Client: A tryptophan stands out on the helical face of my target, a DUF2249 domain-containing protein from Pseudomonadota.

The target sequence is: MTERIIDARWLAPPEPMELTLAALEVLEPGGRLRLLIHREPHMLFSILEEWGYAYLTHANDDGSYDILIWHQGHPAPGSDQTLP

The starting nanobody is: QLQLQESGPGLVKPSETLSLTCTVSGGSIVRSRGFWGWIRQPPGKGLEWIGHILSYNYTTYNPSLENRVTISVDTSKNQFSLKLSSVTAADTAVYYCARIRIVDGAIDHRGQGTLVTVSS

Predicted structure:
């Protein structure tokens, strides 16, 4: 399993969303995308749900967010049974 | 199969608003990945991108047209539209609606095109 990382911290809108959606458009079925961003991206979550992606969000100590995104129906990261 | 079809008046008077609708069938604007956009080709010239919209009313326009253009989506009818105000003869072209890849801007589906003539 490979993971792509997009560091969009401190980029101005709309750049973080556009970079993320472009990467997701070509994300392989078993692939993962990790998004680093300085604000919680509420609009992106709505789009992810409509387009069939699952995601997990972690708030970092510095106030930024680490968001892991993958195709719905694939195993959640970690593959334990404690995640949605 | 995904199909896009343009509709609207083929003749528009100078200074008025050009209004076109794209009807999408075989797929959902809301649930499909991609941009939904308008392009045009003036007689004897190349293709010109007008603009595109993502669901949730997120639009990007060609800077040369942005003061005159509005693109909108009607999710209940699975349609998106173009309005171009204050038209002149320079706006005479074949207009196409399209689905555009986000990653590289390539057109992956396009309508047949509709000629719009700006004339008195």
């Amino acid at each position: 399993m490979t993971e792509r990382i997009i560091d969009a911290r401190w980029l101005a809108p709309p750049e973080p969303m556009e970079l993320t959606l472009a990467a997701l458009e070509v994300l392989e079925p078993g692939g993962r995308l990790r998004l680093l961003i300085h604000r919680e991206p509420h609009m992106l979550f709505s789009i992810l749900e409509e387009w069939g992606y699952a995601y997990l969000t972690h708030a970092n100590d510095d106030g930024s967010y680490d968001i892991l995104i993958w195709h719905q129906g694939h195993p959640a990261p970690g593959s334990d049974q404690t995640l949605p | 199969q995904l199909q896009l079809q343009e509709s609207g008046p083929g003749l528009v008077k100078p200074s008025e608003t050009l209004s076109l609708t794209c009807t999408v069938s075989g797929g959902s604007i809301v649930r499909s990945r991609g941009f939904w956009g308008w392009i045009r080709q003036p007689p004897g010239k190349g293709l010109e991108w007008i603009g595109h919209i993502l669901s949730y009313n997120y639009t990007t326009y060609n800077p040369s047209l942005e003061n005159r253009v509005t693109i909108s989506v009607d999710t209940s009818k699975n349609q998106f539209s173009l309005k171009l105000s204050s038209v002149t003869a320079a706006d005479t072209a074949v207009y196409y609606c399209a689905r555009i890849r986000i990653v590289d801007g390539a057109i992956d589906h396009r309508g047949q095109g509709t000629l719009v003539t700006v004339s008195s």

Consultant: That is target W51, which binder V30, R33, L54 and I102 all contact at the start. Every structure and binding effect here is a computed prediction rather than a laboratory measurement.

Client: How does the binder variant with S32L, Y56W and T60H look for binding?

Consultant: Unremarkable: predicted binding is about the same, so the start remains the running best. Binder H60 packs against target P14 and hydrogen-bonds to target E18, which T60 only grazes. However, L32 and W56 make no steady contact, giving up Y56's packing against target M43. Gains and losses may cancel.

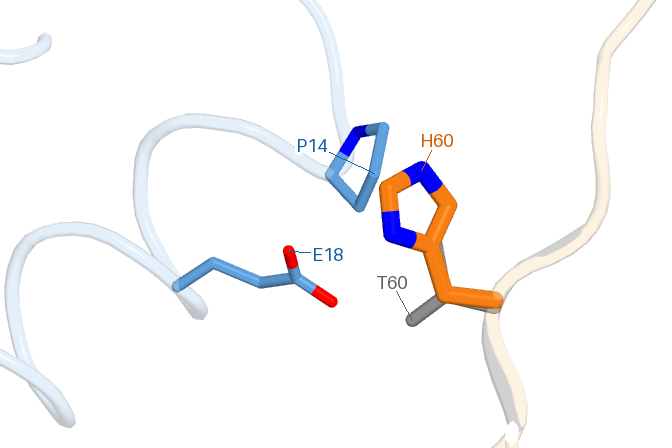
T60H near target P14 and E18, with the old binder laid onto the new pose, the old side chain gray, the new one orange and target residues blue. These views use one predicted model apiece and draw its polar contacts as dashes; the description keeps to bonds found in a majority of the models.

Client: Would S32T, G34D, Y56W and G105K together compromise the binder's hold?

Consultant: Unlikely; the modelled hold tightens, and this becomes the running best. Binder K105 forms a salt bridge with target E18, where glycine offers nothing, while T32, D34 and W56 make no lasting contact. Binder R33 also gains a salt bridge to target E25, though V30 loses its contacts. Charge pairing plausibly helps, but no substitution is isolated.

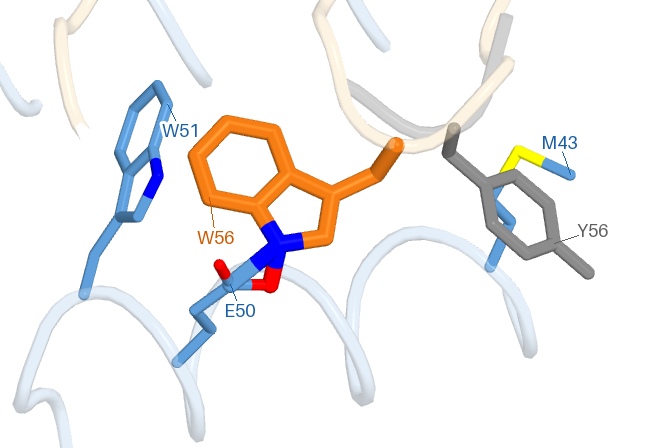
Y56W with target M43, E50 and W51.

Client: If W56N were made, would binding suffer?

Consultant: No, it is predicted to hold steady, and the running best keeps W56. The smaller asparagine rests against target I47, whereas tryptophan has no stable partner, but that contact apparently adds little.

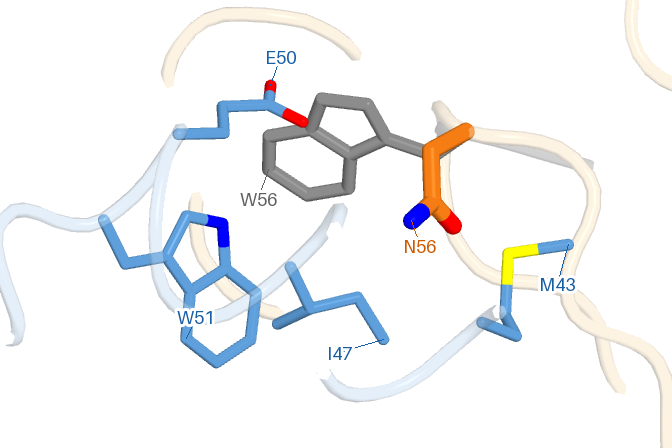
W56N with target M43, I47, E50 and W51.

Client: We are deciding what to keep, so should the variant with R33K, L54P and Y58D bind worse than the running best?

Consultant: Yes, far worse by prediction, with no reliable bound arrangement. In the running best, R33 pairs with target E25 and hydrogen-bonds to target Y53 and the W51 backbone, a network lysine could struggle to reproduce. Proline may distort CDR2 where L54 meets target W51, and aspartate brings charge to where Y58 covers the nonpolar target M17 and M43.

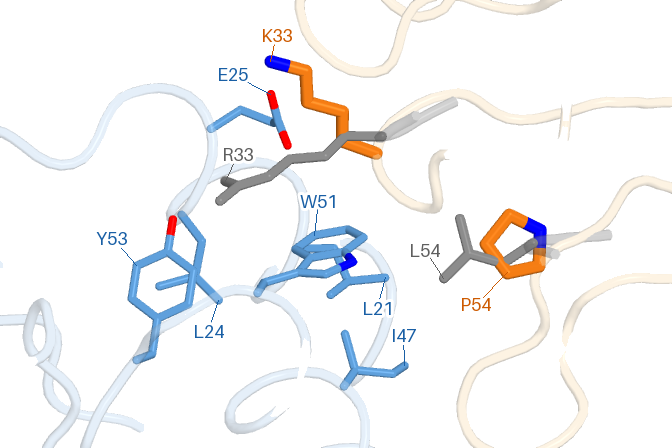
R33K and L54P laid onto the earlier pose, near target E25, I47, W51 and Y53.

Client: Are R33M, T60P and V103M tolerated together without loss of affinity?

Consultant: No, expected affinity falls sharply, and the binder cannot be placed with confidence. Methionine lacks R33's charge and hydrogen-bond donors, while proline removes the hydroxyl of T60, a hydrogen-bond partner of target E18. Binder V103 only brushes the target, but its replacement could also contribute.

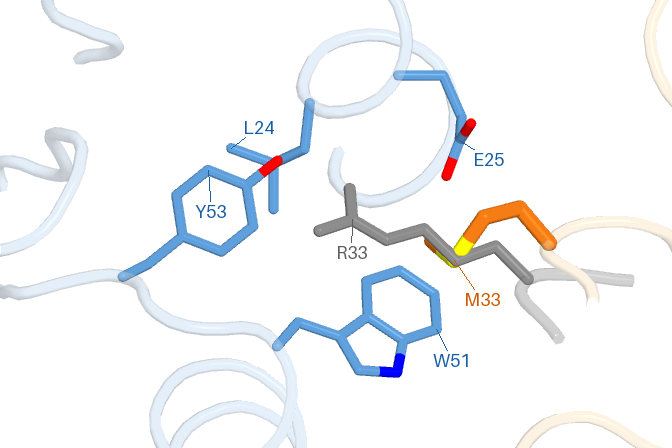
R33M laid onto the earlier pose, near target E25, W51 and Y53.

Client: How does the combination of R33S, F35Y and Y58V look for binding?

Consultant: Very poor; predicted binding deteriorates greatly, leaving no convincing complex. Serine is probably too short to reach R33's partners, and valine offers target M17 and M43 less surface than Y58 does. Binder F35, which lies against target E18, also acquires a hydroxyl that may not fit.

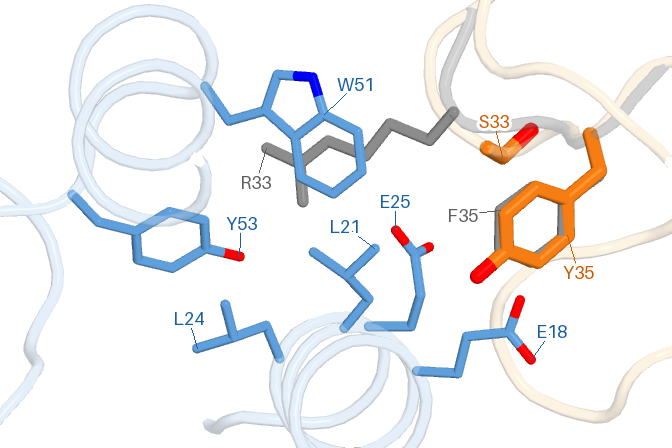
R33S and F35Y laid onto the earlier pose, near target E18, L21, E25 and W51.

Client: Would F35W, H52W, T60N and I102V likely compromise the hold?

Consultant: Yes, severely in the prediction, which yields no trustworthy pose. Binder F35, H52 and T60 all meet target E18, so two tryptophans might crowd that cluster. Valine also shortens I102, which lies against target L21, E25 and W51. The blame cannot be assigned to one substitution.

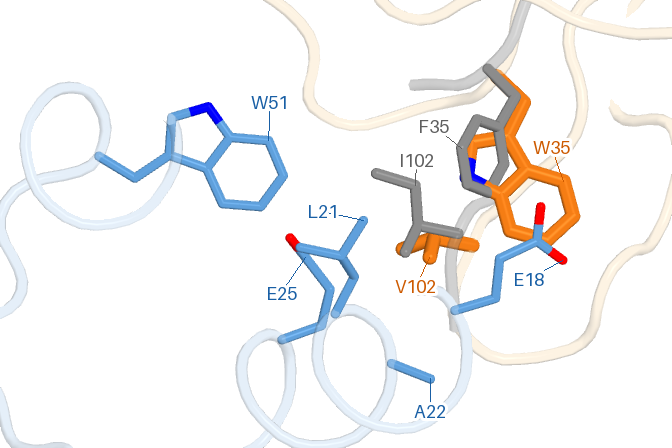
I102V and F35W laid onto the earlier pose, near target E18, L21, E25 and W51.

Client: If R33T, I102V and K105Q were made, would binding suffer?

Consultant: Yes, computed binding suffers badly, and the docking is uncertain. Neutral side chains replace the binder's salt-bridge partners for target E25 and E18, while valine trims the hydrophobic contact at 102. Losing both positive charges plausibly suits this acidic helix poorly.

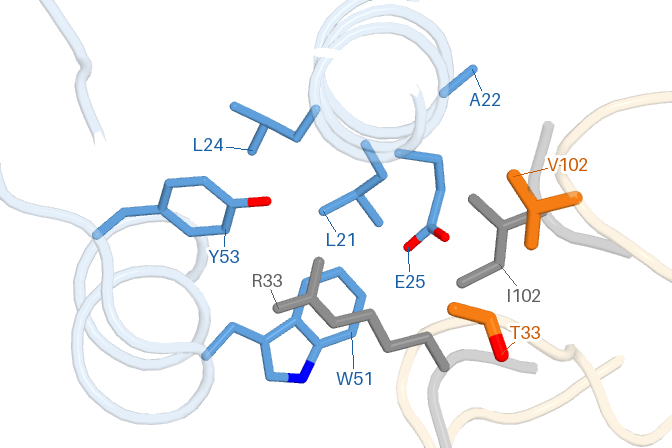
I102V and R33T laid onto the earlier pose, near target L21, E25, W51 and Y53.

Client: Should the variant with L54W, Y58R and K105N bind worse than the running best?

Consultant: Yes, it is predicted to be far worse, with no dependable pose. Tryptophan may be too bulky where L54 meets target W51, arginine brings charge beside the target's methionines, and asparagine cannot keep the salt bridge to target E18. Any of these could matter.

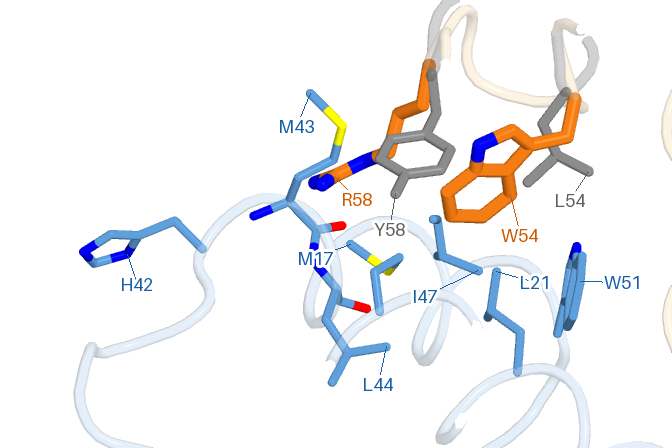
L54W and Y58R laid onto the earlier pose, near target M17, M43, I47 and W51.

Client: Is K105L alone tolerated without loss of affinity?

Consultant: No, much of the predicted affinity is lost, along with any clear pose. Leucine cannot pair with target E18 as lysine does, which suggests the charge matters here. The start docks with glycine at 105, though, so a nonpolar branch beside that acid may carry its own cost.

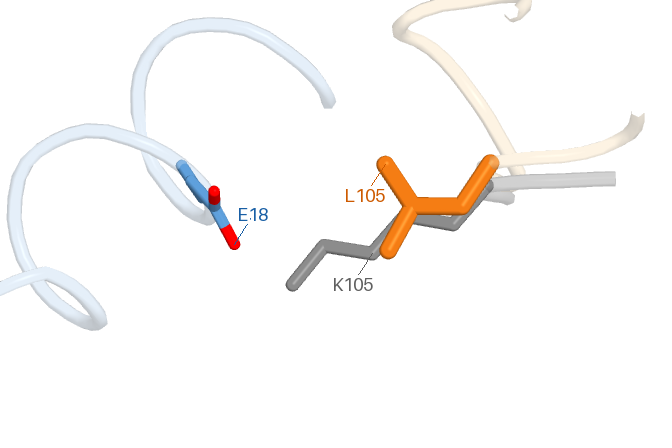
K105L with target E18.

Client: How does T60N look by itself?

Consultant: Promising: predicted binding improves, and N60 joins the running best. Like threonine, it touches target P14 and hydrogen-bonds to target E18, but it also packs against that glutamate. Binder Y58 gains a hydrogen bond to the same acid, and F35 reaches target L21. The longer amide seems to fit this polar cluster better, a benefit hidden in the earlier variant that includes it.

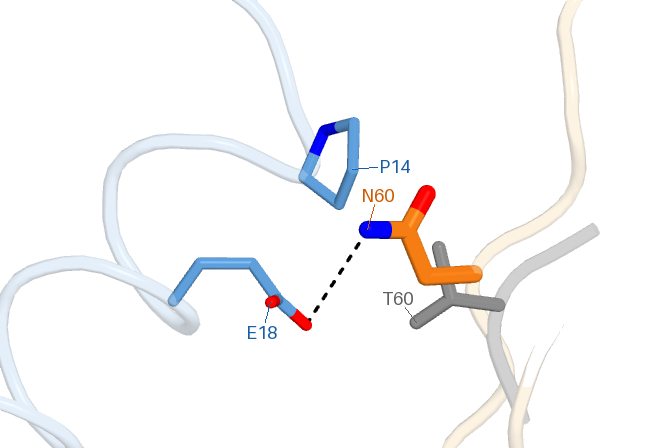
T60N with target P14 and E18.

Client: Would N60W likely compromise the hold?

Consultant: Yes, the modelled hold weakens, so N60 stays. Tryptophan lies against target P13 and P14 but gives up the hydrogen bond to target E18, and binder F35 loses target L21. Covering the prolines apparently does not repay those losses.

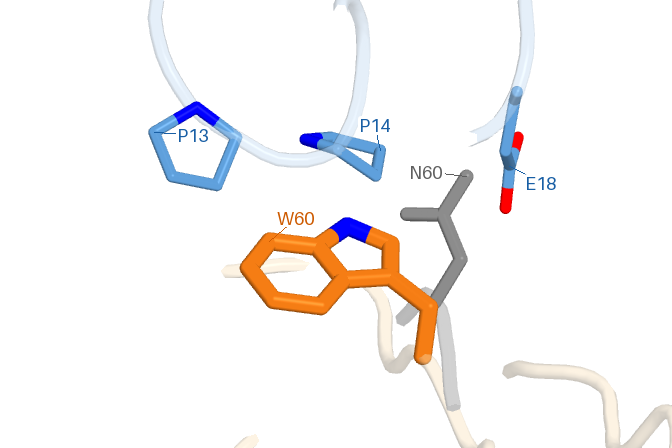
N60W with target P13, P14 and E18.

Client: If W56M were made, would binding suffer?

Consultant: No, it is actually expected to improve, and M56 is carried forward. Binder W56 by now contacts only target E50, whereas methionine reaches target I47, E50 and W51. A flexible chain probably follows this helix surface more closely than a rigid ring.

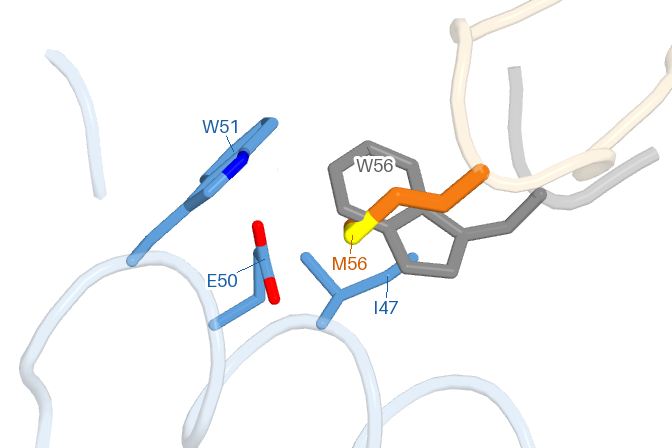
W56M with target I47, E50 and W51.

Client: Should the variant with L54K, N57P, Y58L and V103G bind worse than this running best?

Consultant: Yes, far worse as computed, with no credible placement. Leucine cannot keep Y58's hydrogen bond to target E18, lysine puts charge where L54 meets target W51, and glycine removes V103's packing against target E25. Binder N57 hardly contacts the target, but proline there could reshape the loop.

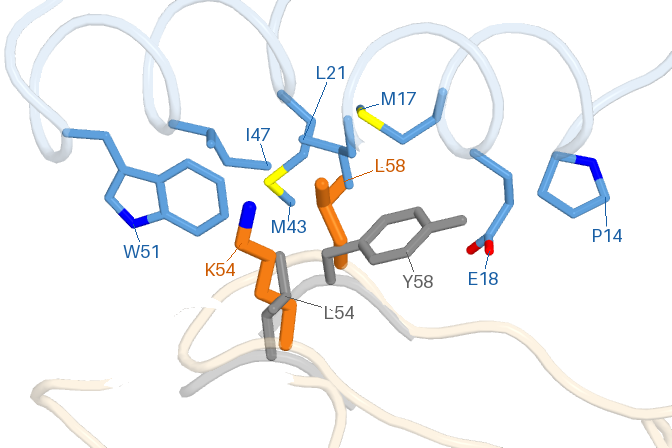
Y58L and L54K laid onto the earlier pose, near target M17, E18, M43 and W51.

Client: Is I102L tolerated without loss of affinity?

Consultant: No, predicted affinity drops, so I102 stays. Both isomers contact target L21, E25 and W51, so the contacts do not explain the difference. Isoleucine's branching near the backbone may simply fit better.

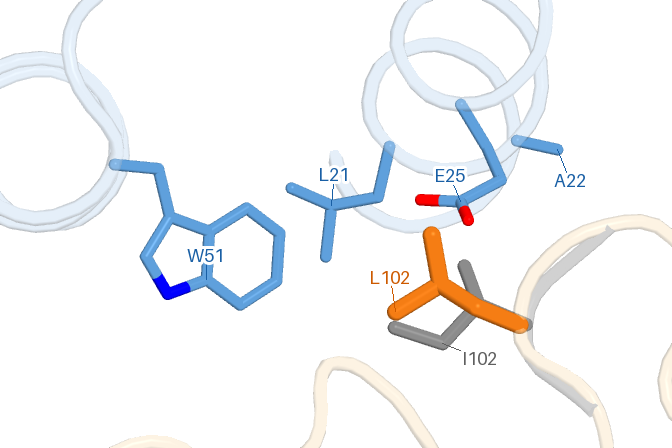
I102L with target L21, A22, E25 and W51.

Client: How does Y58S look for binding?

Consultant: Very poor; modelled binding deteriorates sharply. Tyrosine spans target M17, E18, L21 and M43, while serine only skims target P14, M17 and M43 and loses the hydrogen bond to the glutamate. Binder F35 and M56 lose packing too, suggesting that the ring helps seat its neighbours.

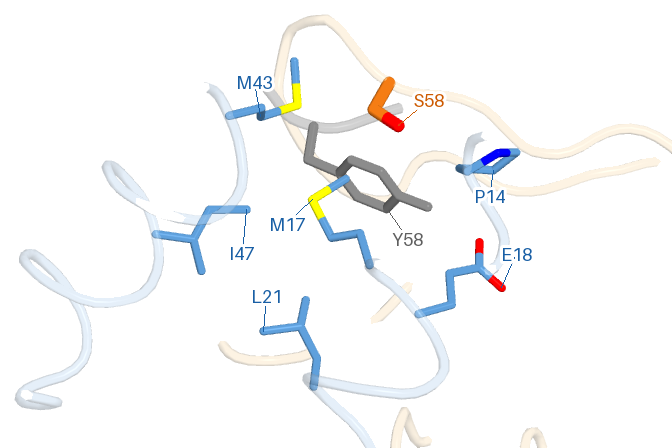
Y58S with target P14, M17, E18, L21 and M43.

Client: Would R33F likely compromise the hold?

Consultant: Yes, the predicted hold weakens greatly. Phenylalanine finds packing against target L21, L24, E25 and W51, but cannot make arginine's hydrogen bonds to target Y53 and the W51 backbone. Binder H52 and Y58 also lose their bonds to target E18, so R33 may position the wider interface.

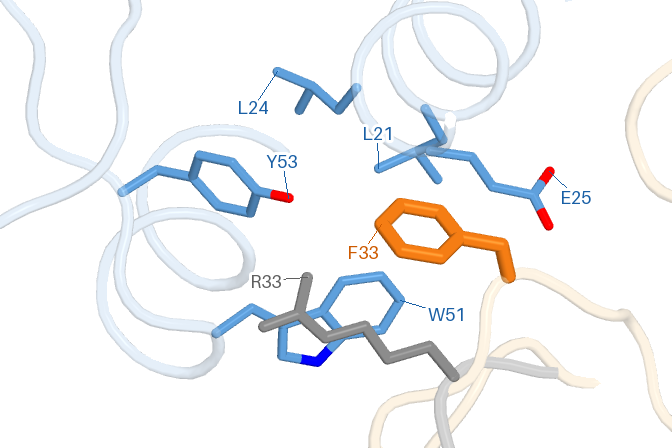
R33F with target L21, L24, E25, W51 and Y53.

Client: If R33Y, N57T and Y58L were made, would binding suffer?

Consultant: Yes, heavily according to the prediction, which settles on no firm pose. Tyrosine's hydroxyl is unlikely to replace R33's branched, charged tip, and leucine removes the ring at 58. Both ideas fit the single substitutions at those positions, while N57T's share is unknown.

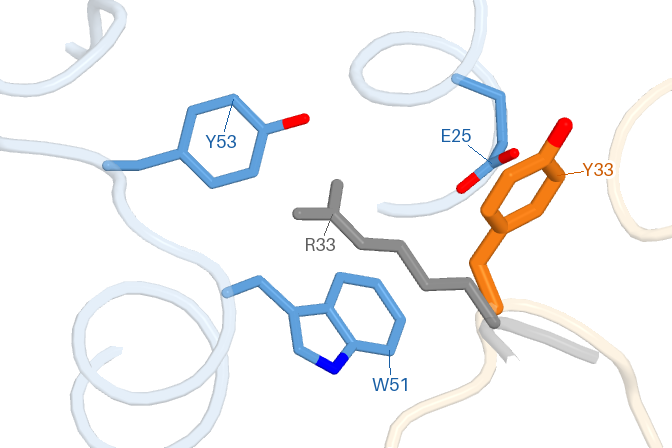
R33Y laid onto the earlier pose, near target E25, W51 and Y53.

Client: Should the variant with D34G, M56N and Y58W bind worse than the running best?

Consultant: No, it is predicted to bind better, and it becomes the running best. Binder W58 covers target P14, M17, E18 and M43, though without tyrosine's hydrogen bond. N56 keeps methionine's contact with target I47 and trades its other packing for hydrogen bonds to target S46 and the M43 backbone. G34 grazes target W51, where aspartate has no steady contact, and L54 gains target M17 and I47. The credit belongs to the combination.

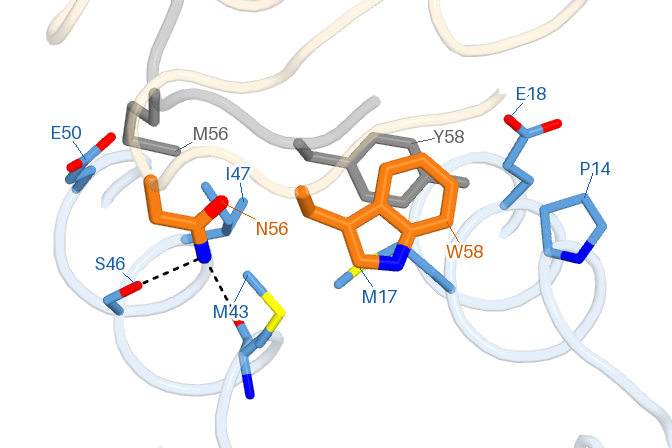
Y58W and M56N with target P14, M17, E18, M43, S46 and I47.

Client: Which design is best overall?

Consultant: That one, with far better predicted binding than the start and a confidently modelled interface. It carries S32T, Y56N, Y58W, T60N and G105K, with position 34 back to glycine.

Its sequence is: QLQLQESGPGLVKPSETLSLTCTVSGGSIVRTRGFWGWIRQPPGKGLEWIGHILSNNWTNYNPSLENRVTISVDTSKNQFSLKLSSVTAADTAVYYCARIRIVDKAIDHRGQGTLVTVSS

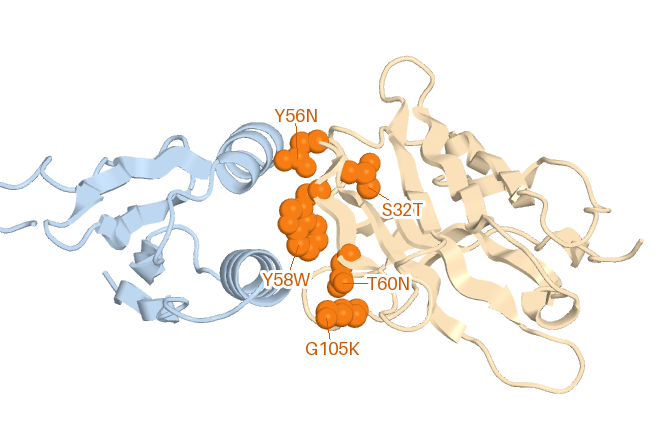
The final complex, with the target pale blue, the binder pale orange and side chains that differ from the start as orange spheres.

Client: What does this target want from a binder?

Consultant: The predictions favor polar anchors around a hydrophobic centre. Arginine at binder 33 pairs with target E25 and hydrogen-bonds to target Y53 and the W51 backbone. Target E18 takes a salt bridge from lysine at 105 and hydrogen bonds from histidine at 52 and asparagine at 60.

For packing, they favor a large aromatic at binder 58 over target M17 and M43, and isoleucine at 102 against target L21 and W51. Binder F35 and L54 add contact, though neither is varied alone. Position 56 is more permissive, suiting methionine, or asparagine alongside G34 and W58.

They argue against replacing binder R33, shrinking 58, putting tryptophan at 60, or using leucine at 102 or 105. At 33 and 60 especially, new packing does not appear to make up for lost hydrogen bonds.